The target is SoxZ, a thiosulfate oxidation carrier complex protein from Pseudomonadota.

Target sequence: MSKRTRRIVMPATAQAGETIKIRTAIQHPMITGHTDAGPNVAPRKIIHTFAVAYLDAEVLRIDVAPGIAANPFFAFNLRARSSGDVVFTWIDDTGEVIVETRQLTVT

Starting minibinder sequence: MRVRIIMTAADGEERTVVREIPDEDEEINRVLREGLRLAAEYFVEIPELDLSFEAVPLPGLSATITVTLLTADGPLVVRYELTPN

Every structure and outcome here is a computational prediction, and none has been measured in a laboratory.

The first mutant carries F53L, in the binder's third strand, where F53 rests against the target's I62 and F74. Computed against the starting sequence, the replacement is positive for binding. L53 keeps only I62, but the binder's E54 now packs on target A75, and its D50 trades a salt bridge with target K21 for a hydrogen bond to N77. The smaller side chain may let the strand settle differently. This mutant becomes the parent sequence.

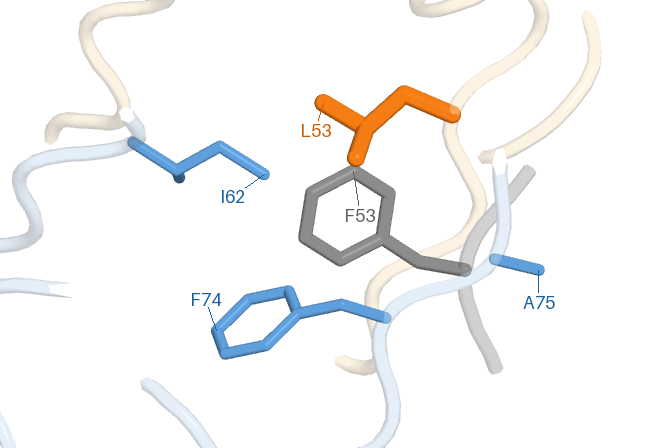
F53L near target I62, F74 and A75, with the old binder overlaid on the new pose, the old side chain gray, the new one orange and target residues blue. Throughout, dashed lines are the polar contacts of just the one model drawn; the description keeps to bonds found in a majority of the models.

L70Y lies in the fourth strand, where L70 makes a backbone hydrogen bond with target V59. In silico, it should not alter affinity. Y70 keeps that bond, packs on target E58 and V59, and hydrogen-bonds to E58, but these additions bring no evident gain. L70 stays.

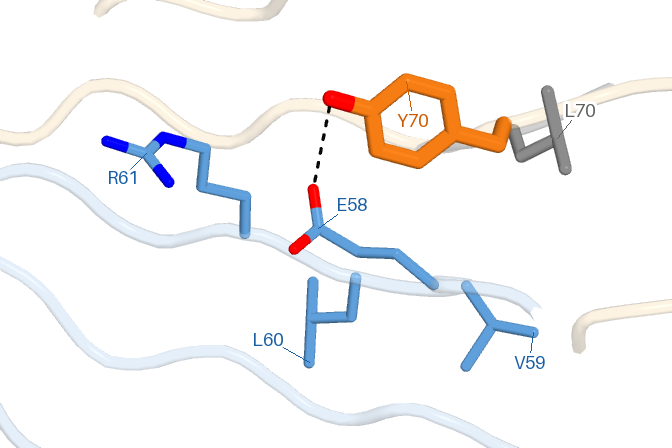
L70Y beside target E58, V59, L60 and R61.

T68H and L70F together change two fourth-strand residues whose backbones pair with target R61 and V59, respectively. Predicted binding after the double replacement is the same. Both pairings persist, H68 adds hydrogen bonds to target R61 and D63, and F70 lies along target E58 through R61. Backbone pairing may matter more here than side-chain contact. Neither replacement is kept.

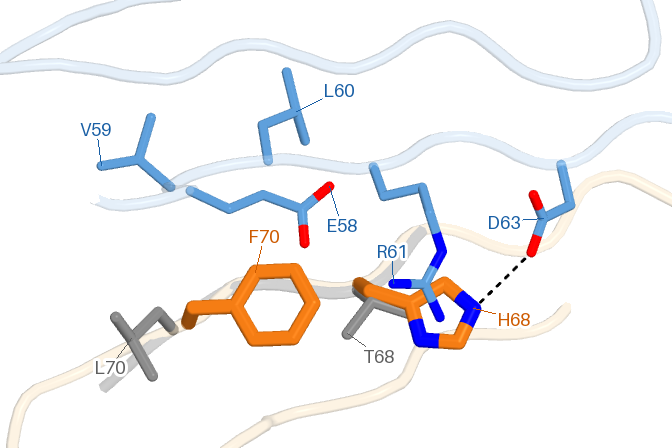
T68H and L70F with target E58 through R61 and D63.

The next mutant combines E54D and V56T. The binder's E54 forms a salt bridge with target K21, packs on F73 and A75, and pairs with the A75 backbone, while V56, in the following loop, packs and pairs with target A69. The model indicates unaltered binding. The shorter D54 retains only F73, and T56 behaves like valine. The salt bridge seems dispensable, and the parent sequence stands.

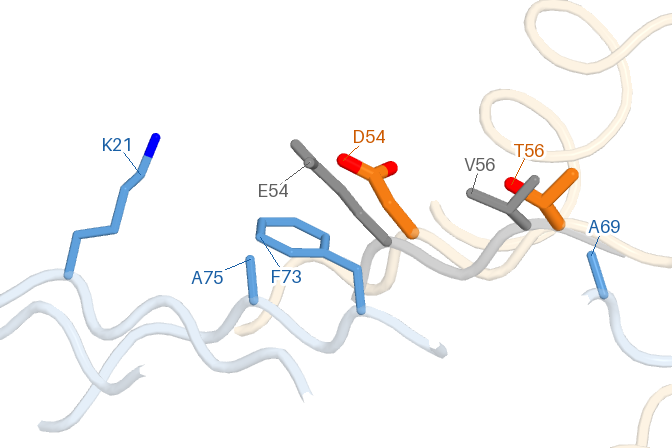
E54D and V56T among target K21, A69, F73 and A75.

T66Q replaces a fourth-strand residue bonded through its backbone to target D63. By the prediction, it probably makes no difference to binding. Q66 holds the same bond and adds nothing, as one might expect of a contact that needs only main-chain atoms. T66 remains.

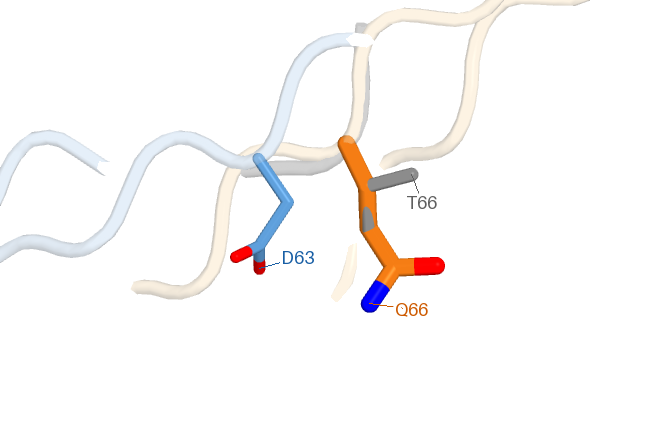
T66Q opposite target D63.

L49A, in the third strand, is paired with the loop replacement P59K. Neither original residue touches the target consistently. Compared with the parent sequence, the pair is computed to favor binding. A49 grazes target V59, L60 and F76 through L78, while K59 makes no lasting contact. The binder's E48 now packs on target V59, pairs with the R79 backbone and forms a salt bridge with R81, although D50 loses a hydrogen bond to target N77. A small residue at 49 may let this end of the strand approach, but the two effects cannot be separated. Both are carried forward.

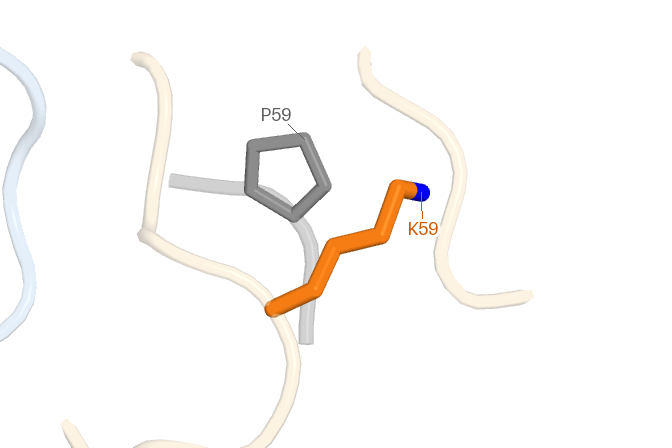
P59K, with no target residue near enough to draw.

L51V and A55T alter a third-strand leucine that packs on target L60 and I62 and a loop alanine that brushes target I68. In silico, affinity should be unchanged. V51 reaches only L60, T55 leans on I68, and the binder's L61 leaves target T32. Small gains and losses may cancel, and neither replacement is adopted.

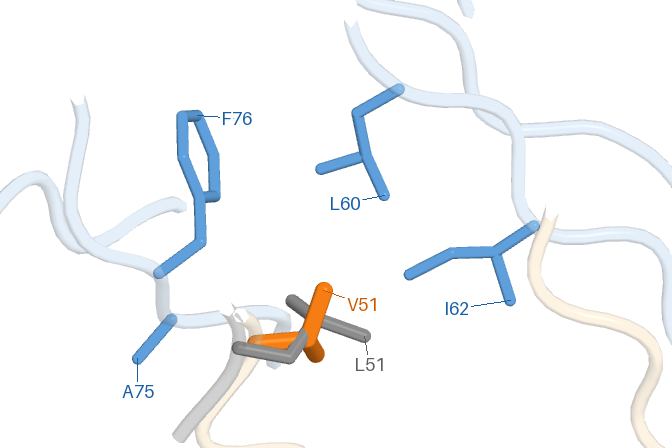
L51V near target L60, I62, A75 and F76.

T66R returns to the threonine whose backbone pairs with target D63. Binding is predicted to stay the same. R66 preserves the pairing, packs against D63 and forms a salt bridge with it. Such charge pairs often yield little on a protein surface, where water competes for both partners. The parent sequence keeps T66.

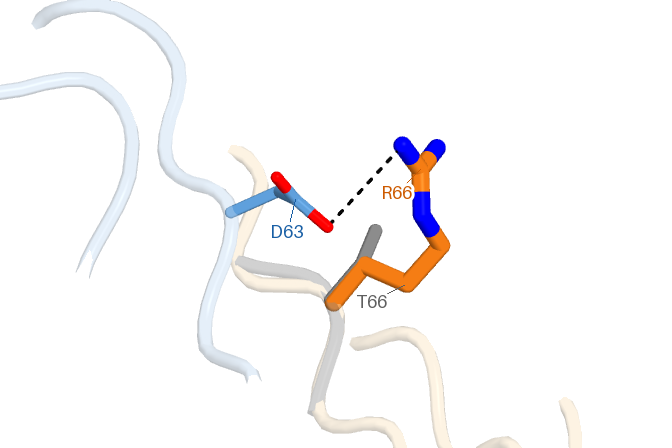
T66R alongside target D63.

D50N removes the charge from a third-strand residue that shares a backbone hydrogen bond with target N77. The model's output is unaltered binding. N50 retains the bond and also packs against N77, suggesting that the negative charge is not needed here. D50 is left in place.

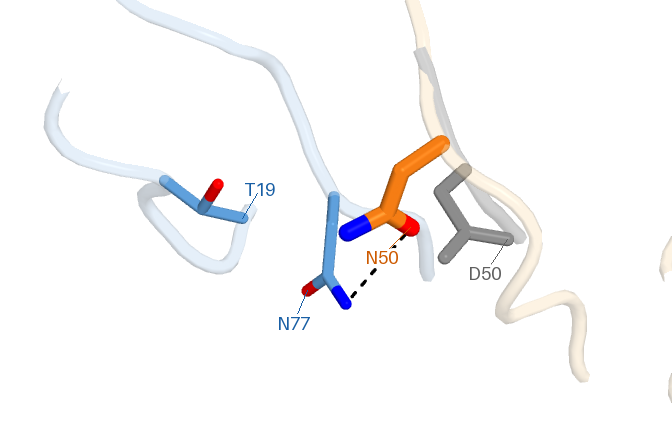
D50N with target T19 and N77.

L51F puts an aromatic ring where leucine contacts target L60 and I62. According to the model, it probably has no effect on binding. F51 finds no stable partner, and the binder's L61 again loses target T32. The leucine's packing apparently contributes little in this parent sequence, which is retained.

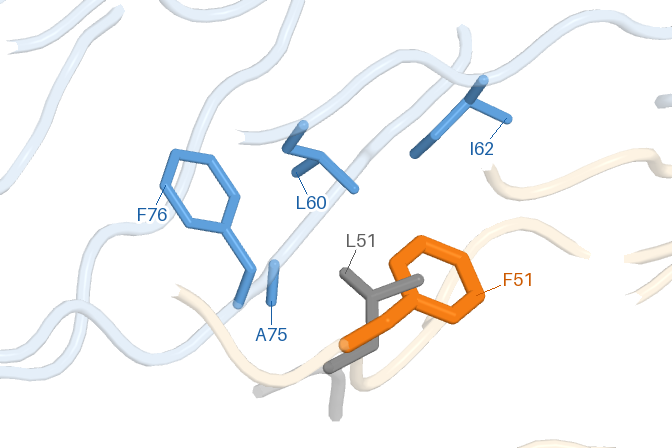
L51F near target L60, I62, A75 and F76.

T64V and T66N change fourth-strand threonines that pair with the backbones of target A65 and D63. Against the parent sequence, the computed result is flat for binding. Both bonds survive, V64 adds packing on A65, and the binder's L58 meets target I68. This strand again seems tolerant of different side chains, and the mutant is set aside.

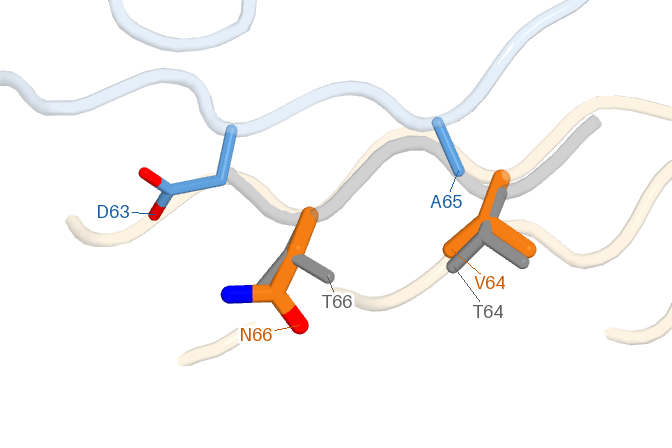
T64V and T66N facing target A65 and D63.

S52V and L69F affect both strands. The binder's S52 pairs with the backbone of target A75, and its L69 packs on target L60. In silico, the combination should lower affinity. V52 packs on target F73 and A75 but lacks the backbone bond, while F69 still contacts L60 and the binder's V67 gains target I62. Disturbed strand pairing is a plausible cause, though the bulkier F69 could also be responsible. Both are discarded.

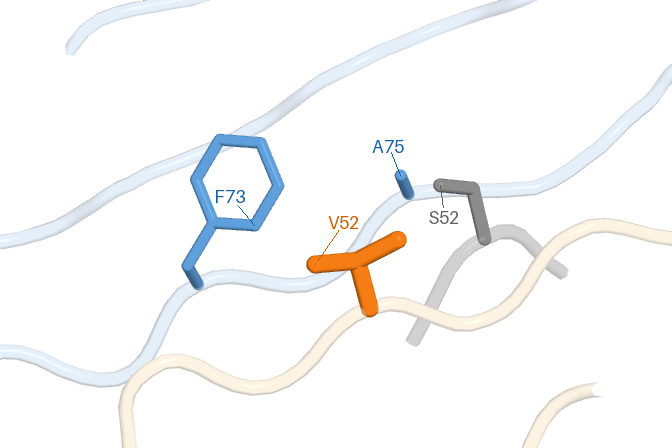
S52V by target F73 and A75, with the old binder overlaid on the new pose.

A49L and L51R enlarge two third-strand residues: A49, lightly touching target V59, L60 and F76 through L78, and L51, packed on target L60 and I62. Modelled binding after these replacements is weaker. L49 and R51 each merely skim target N77. Leucine may prevent the close approach that alanine allows, and a charged arginine is a poor match for the nonpolar L60 and I62, so either could explain the loss. The parent sequence is unchanged.

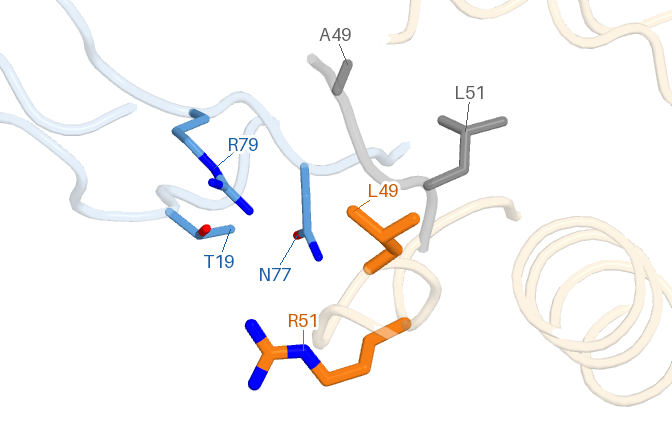
A49L and L51R near target T19, N77 and R79, with the old binder overlaid on the new pose.

L51M tries a flexible, nonpolar side chain in place of the leucine resting on target L60 and I62. The model reports no change in binding. M51 packs on target F76 instead. Together with the valine and phenylalanine results, this suggests that the position accepts varied hydrophobic residues. L51 is kept.

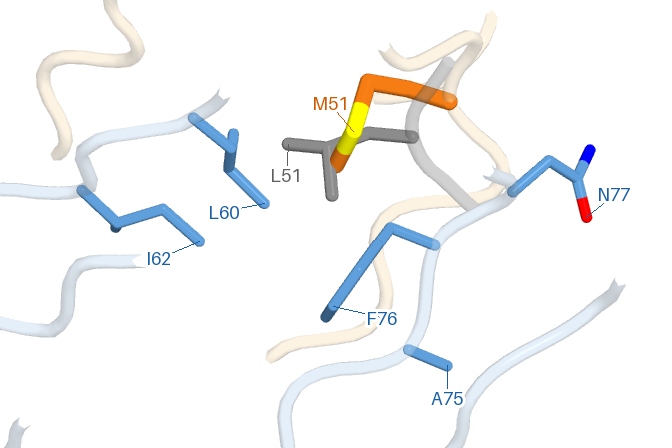
L51M among target L60, I62, A75, F76 and N77.

E54L replaces a third-strand glutamate that, in the current parent sequence, packs only on target F73. The prediction is that it probably improves binding. L54 itself hardly contacts F73, but the binder's A55 now packs on that ring and pairs with its backbone, while the binder's I65 loses target I68. Unlike glutamate or the aspartate tried earlier, leucine has no charge to bury, which may let the strand pairing extend. This mutant is the new parent sequence.

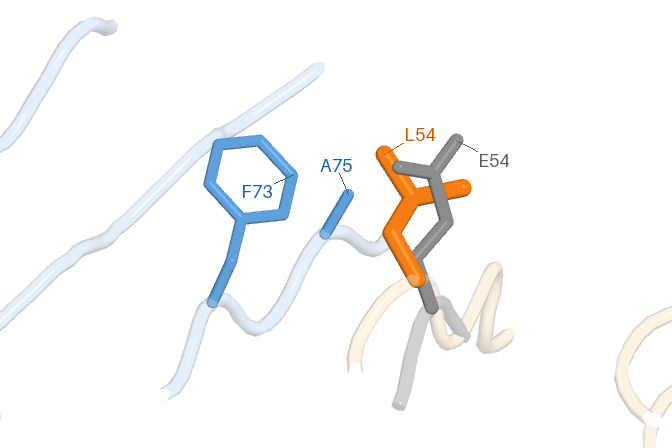
E54L beside target F73 and A75.

L51P is combined with A55T. At this stage the binder's L51 packs on target I62, and its A55 touches target I68, P72 and F73 and pairs with the F73 backbone. Relative to the parent sequence, the computed effect on binding is positive. P51 contacts both L60 and I62. T55 keeps P72 and the pairing and adds another hydrogen bond to the F73 backbone. The binder's L54 reaches target I62, while its L58 loses a backbone bond to target G67.

Proline may fix a useful local shape, and the threonine hydroxyl may secure the strand's end. A55T brought no gain alongside L51V in an earlier parent sequence, so context seems to matter, and neither replacement can take sole credit. Both are carried forward.

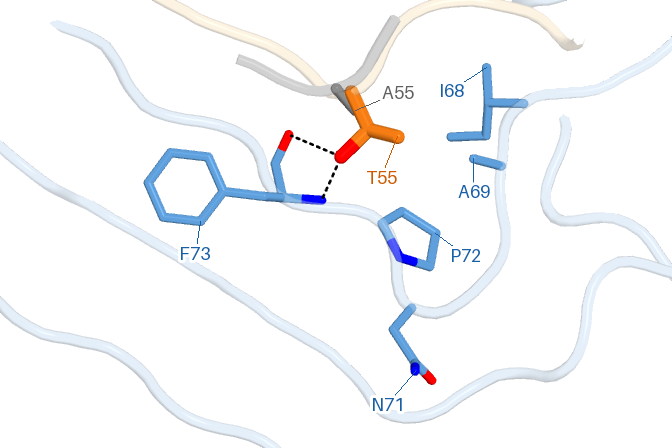
A55T with target I68, A69, N71, P72 and F73.

A63Y enlarges a fourth-strand alanine that only brushes target A65 and P66. In silico, it should leave affinity as it is. Y63 touches the same residues just as lightly, so the ring seems to find nothing to fill. A63 stays.

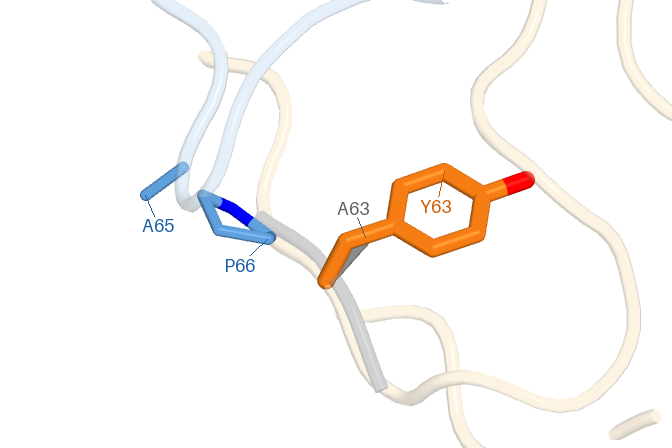
A63Y near target A65 and P66.

T68R and L69I change fourth-strand neighbors: T68 pairs with the backbone of target R61, and L69 packs on target L60. Expected binding is the same afterward. R68 keeps the pairing and adds a salt bridge to target E58, whereas I69 makes only glancing contact with target V59 and L60. The changes may offset each other, or both may be minor. Neither is adopted.

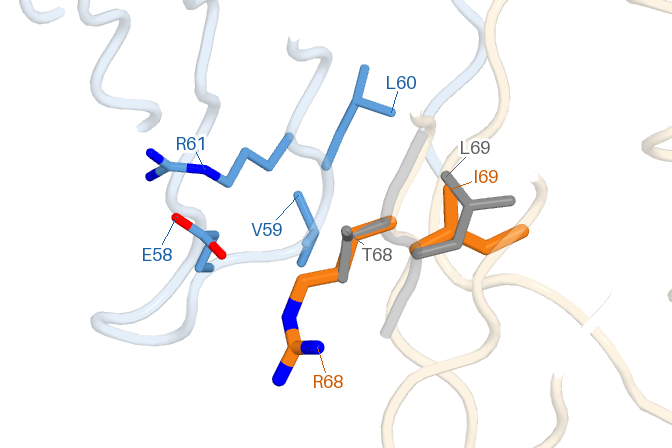
T68R and L69I along target E58, V59, L60 and R61.

The best design carries L49A, L51P, F53L, E54L, A55T and P59K. It is predicted to bind far better than the starting minibinder, and its modelled interface is of high confidence.

Final sequence: MRVRIIMTAADGEERTVVREIPDEDEEINRVLREGLRLAAEYFVEIPEADPSLLTVPLKGLSATITVTLLTADGPLVVRYELTPN

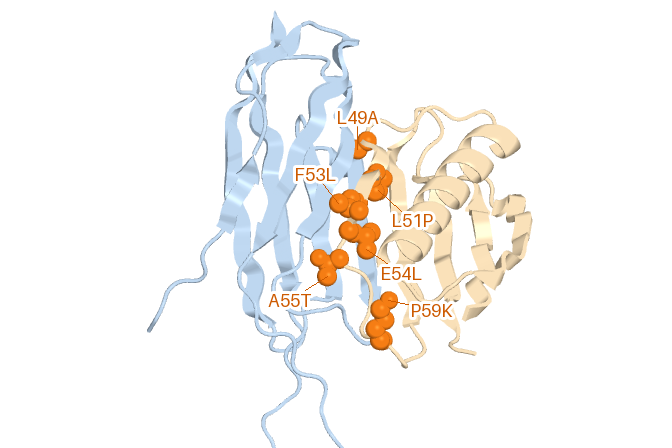
The final complex, with the target pale blue, the binder pale orange and the side chains that differ from the start as orange spheres.

For this target, the predictions favor a binder that pairs with two strands through backbone hydrogen bonds. Binder positions 64, 66, 68 and 70 pair with target A65, D63, R61 and V59, and they tolerate varied side chains. Binder positions 48, 50, 52, 53 and 55 follow the other target strand from R79 to F73, and all the retained replacements lie in or near this binder segment.

Between those strands, the target presents a nonpolar surface. The favored design covers it with a small alanine at 49 against target V59, proline at 51 against L60 and I62, and leucines at 53 against F73 and at 54 against I62 and F74, supported by I65 on target V64 and L69 on target L60. Small hydroxyl side chains at 52 and 55 suit the target backbone at A75 and F73, and glutamate at 48 complements target R81.

The predictions argue against phenylalanine at 53, an acidic residue at 54, leucine at 49 combined with arginine at 51, and valine at 52 combined with phenylalanine at 69. Mutants that add salt bridges or aromatic rings along the fourth strand show no predicted gain, so the more promising changes are those that help the third strand lie closely along the target.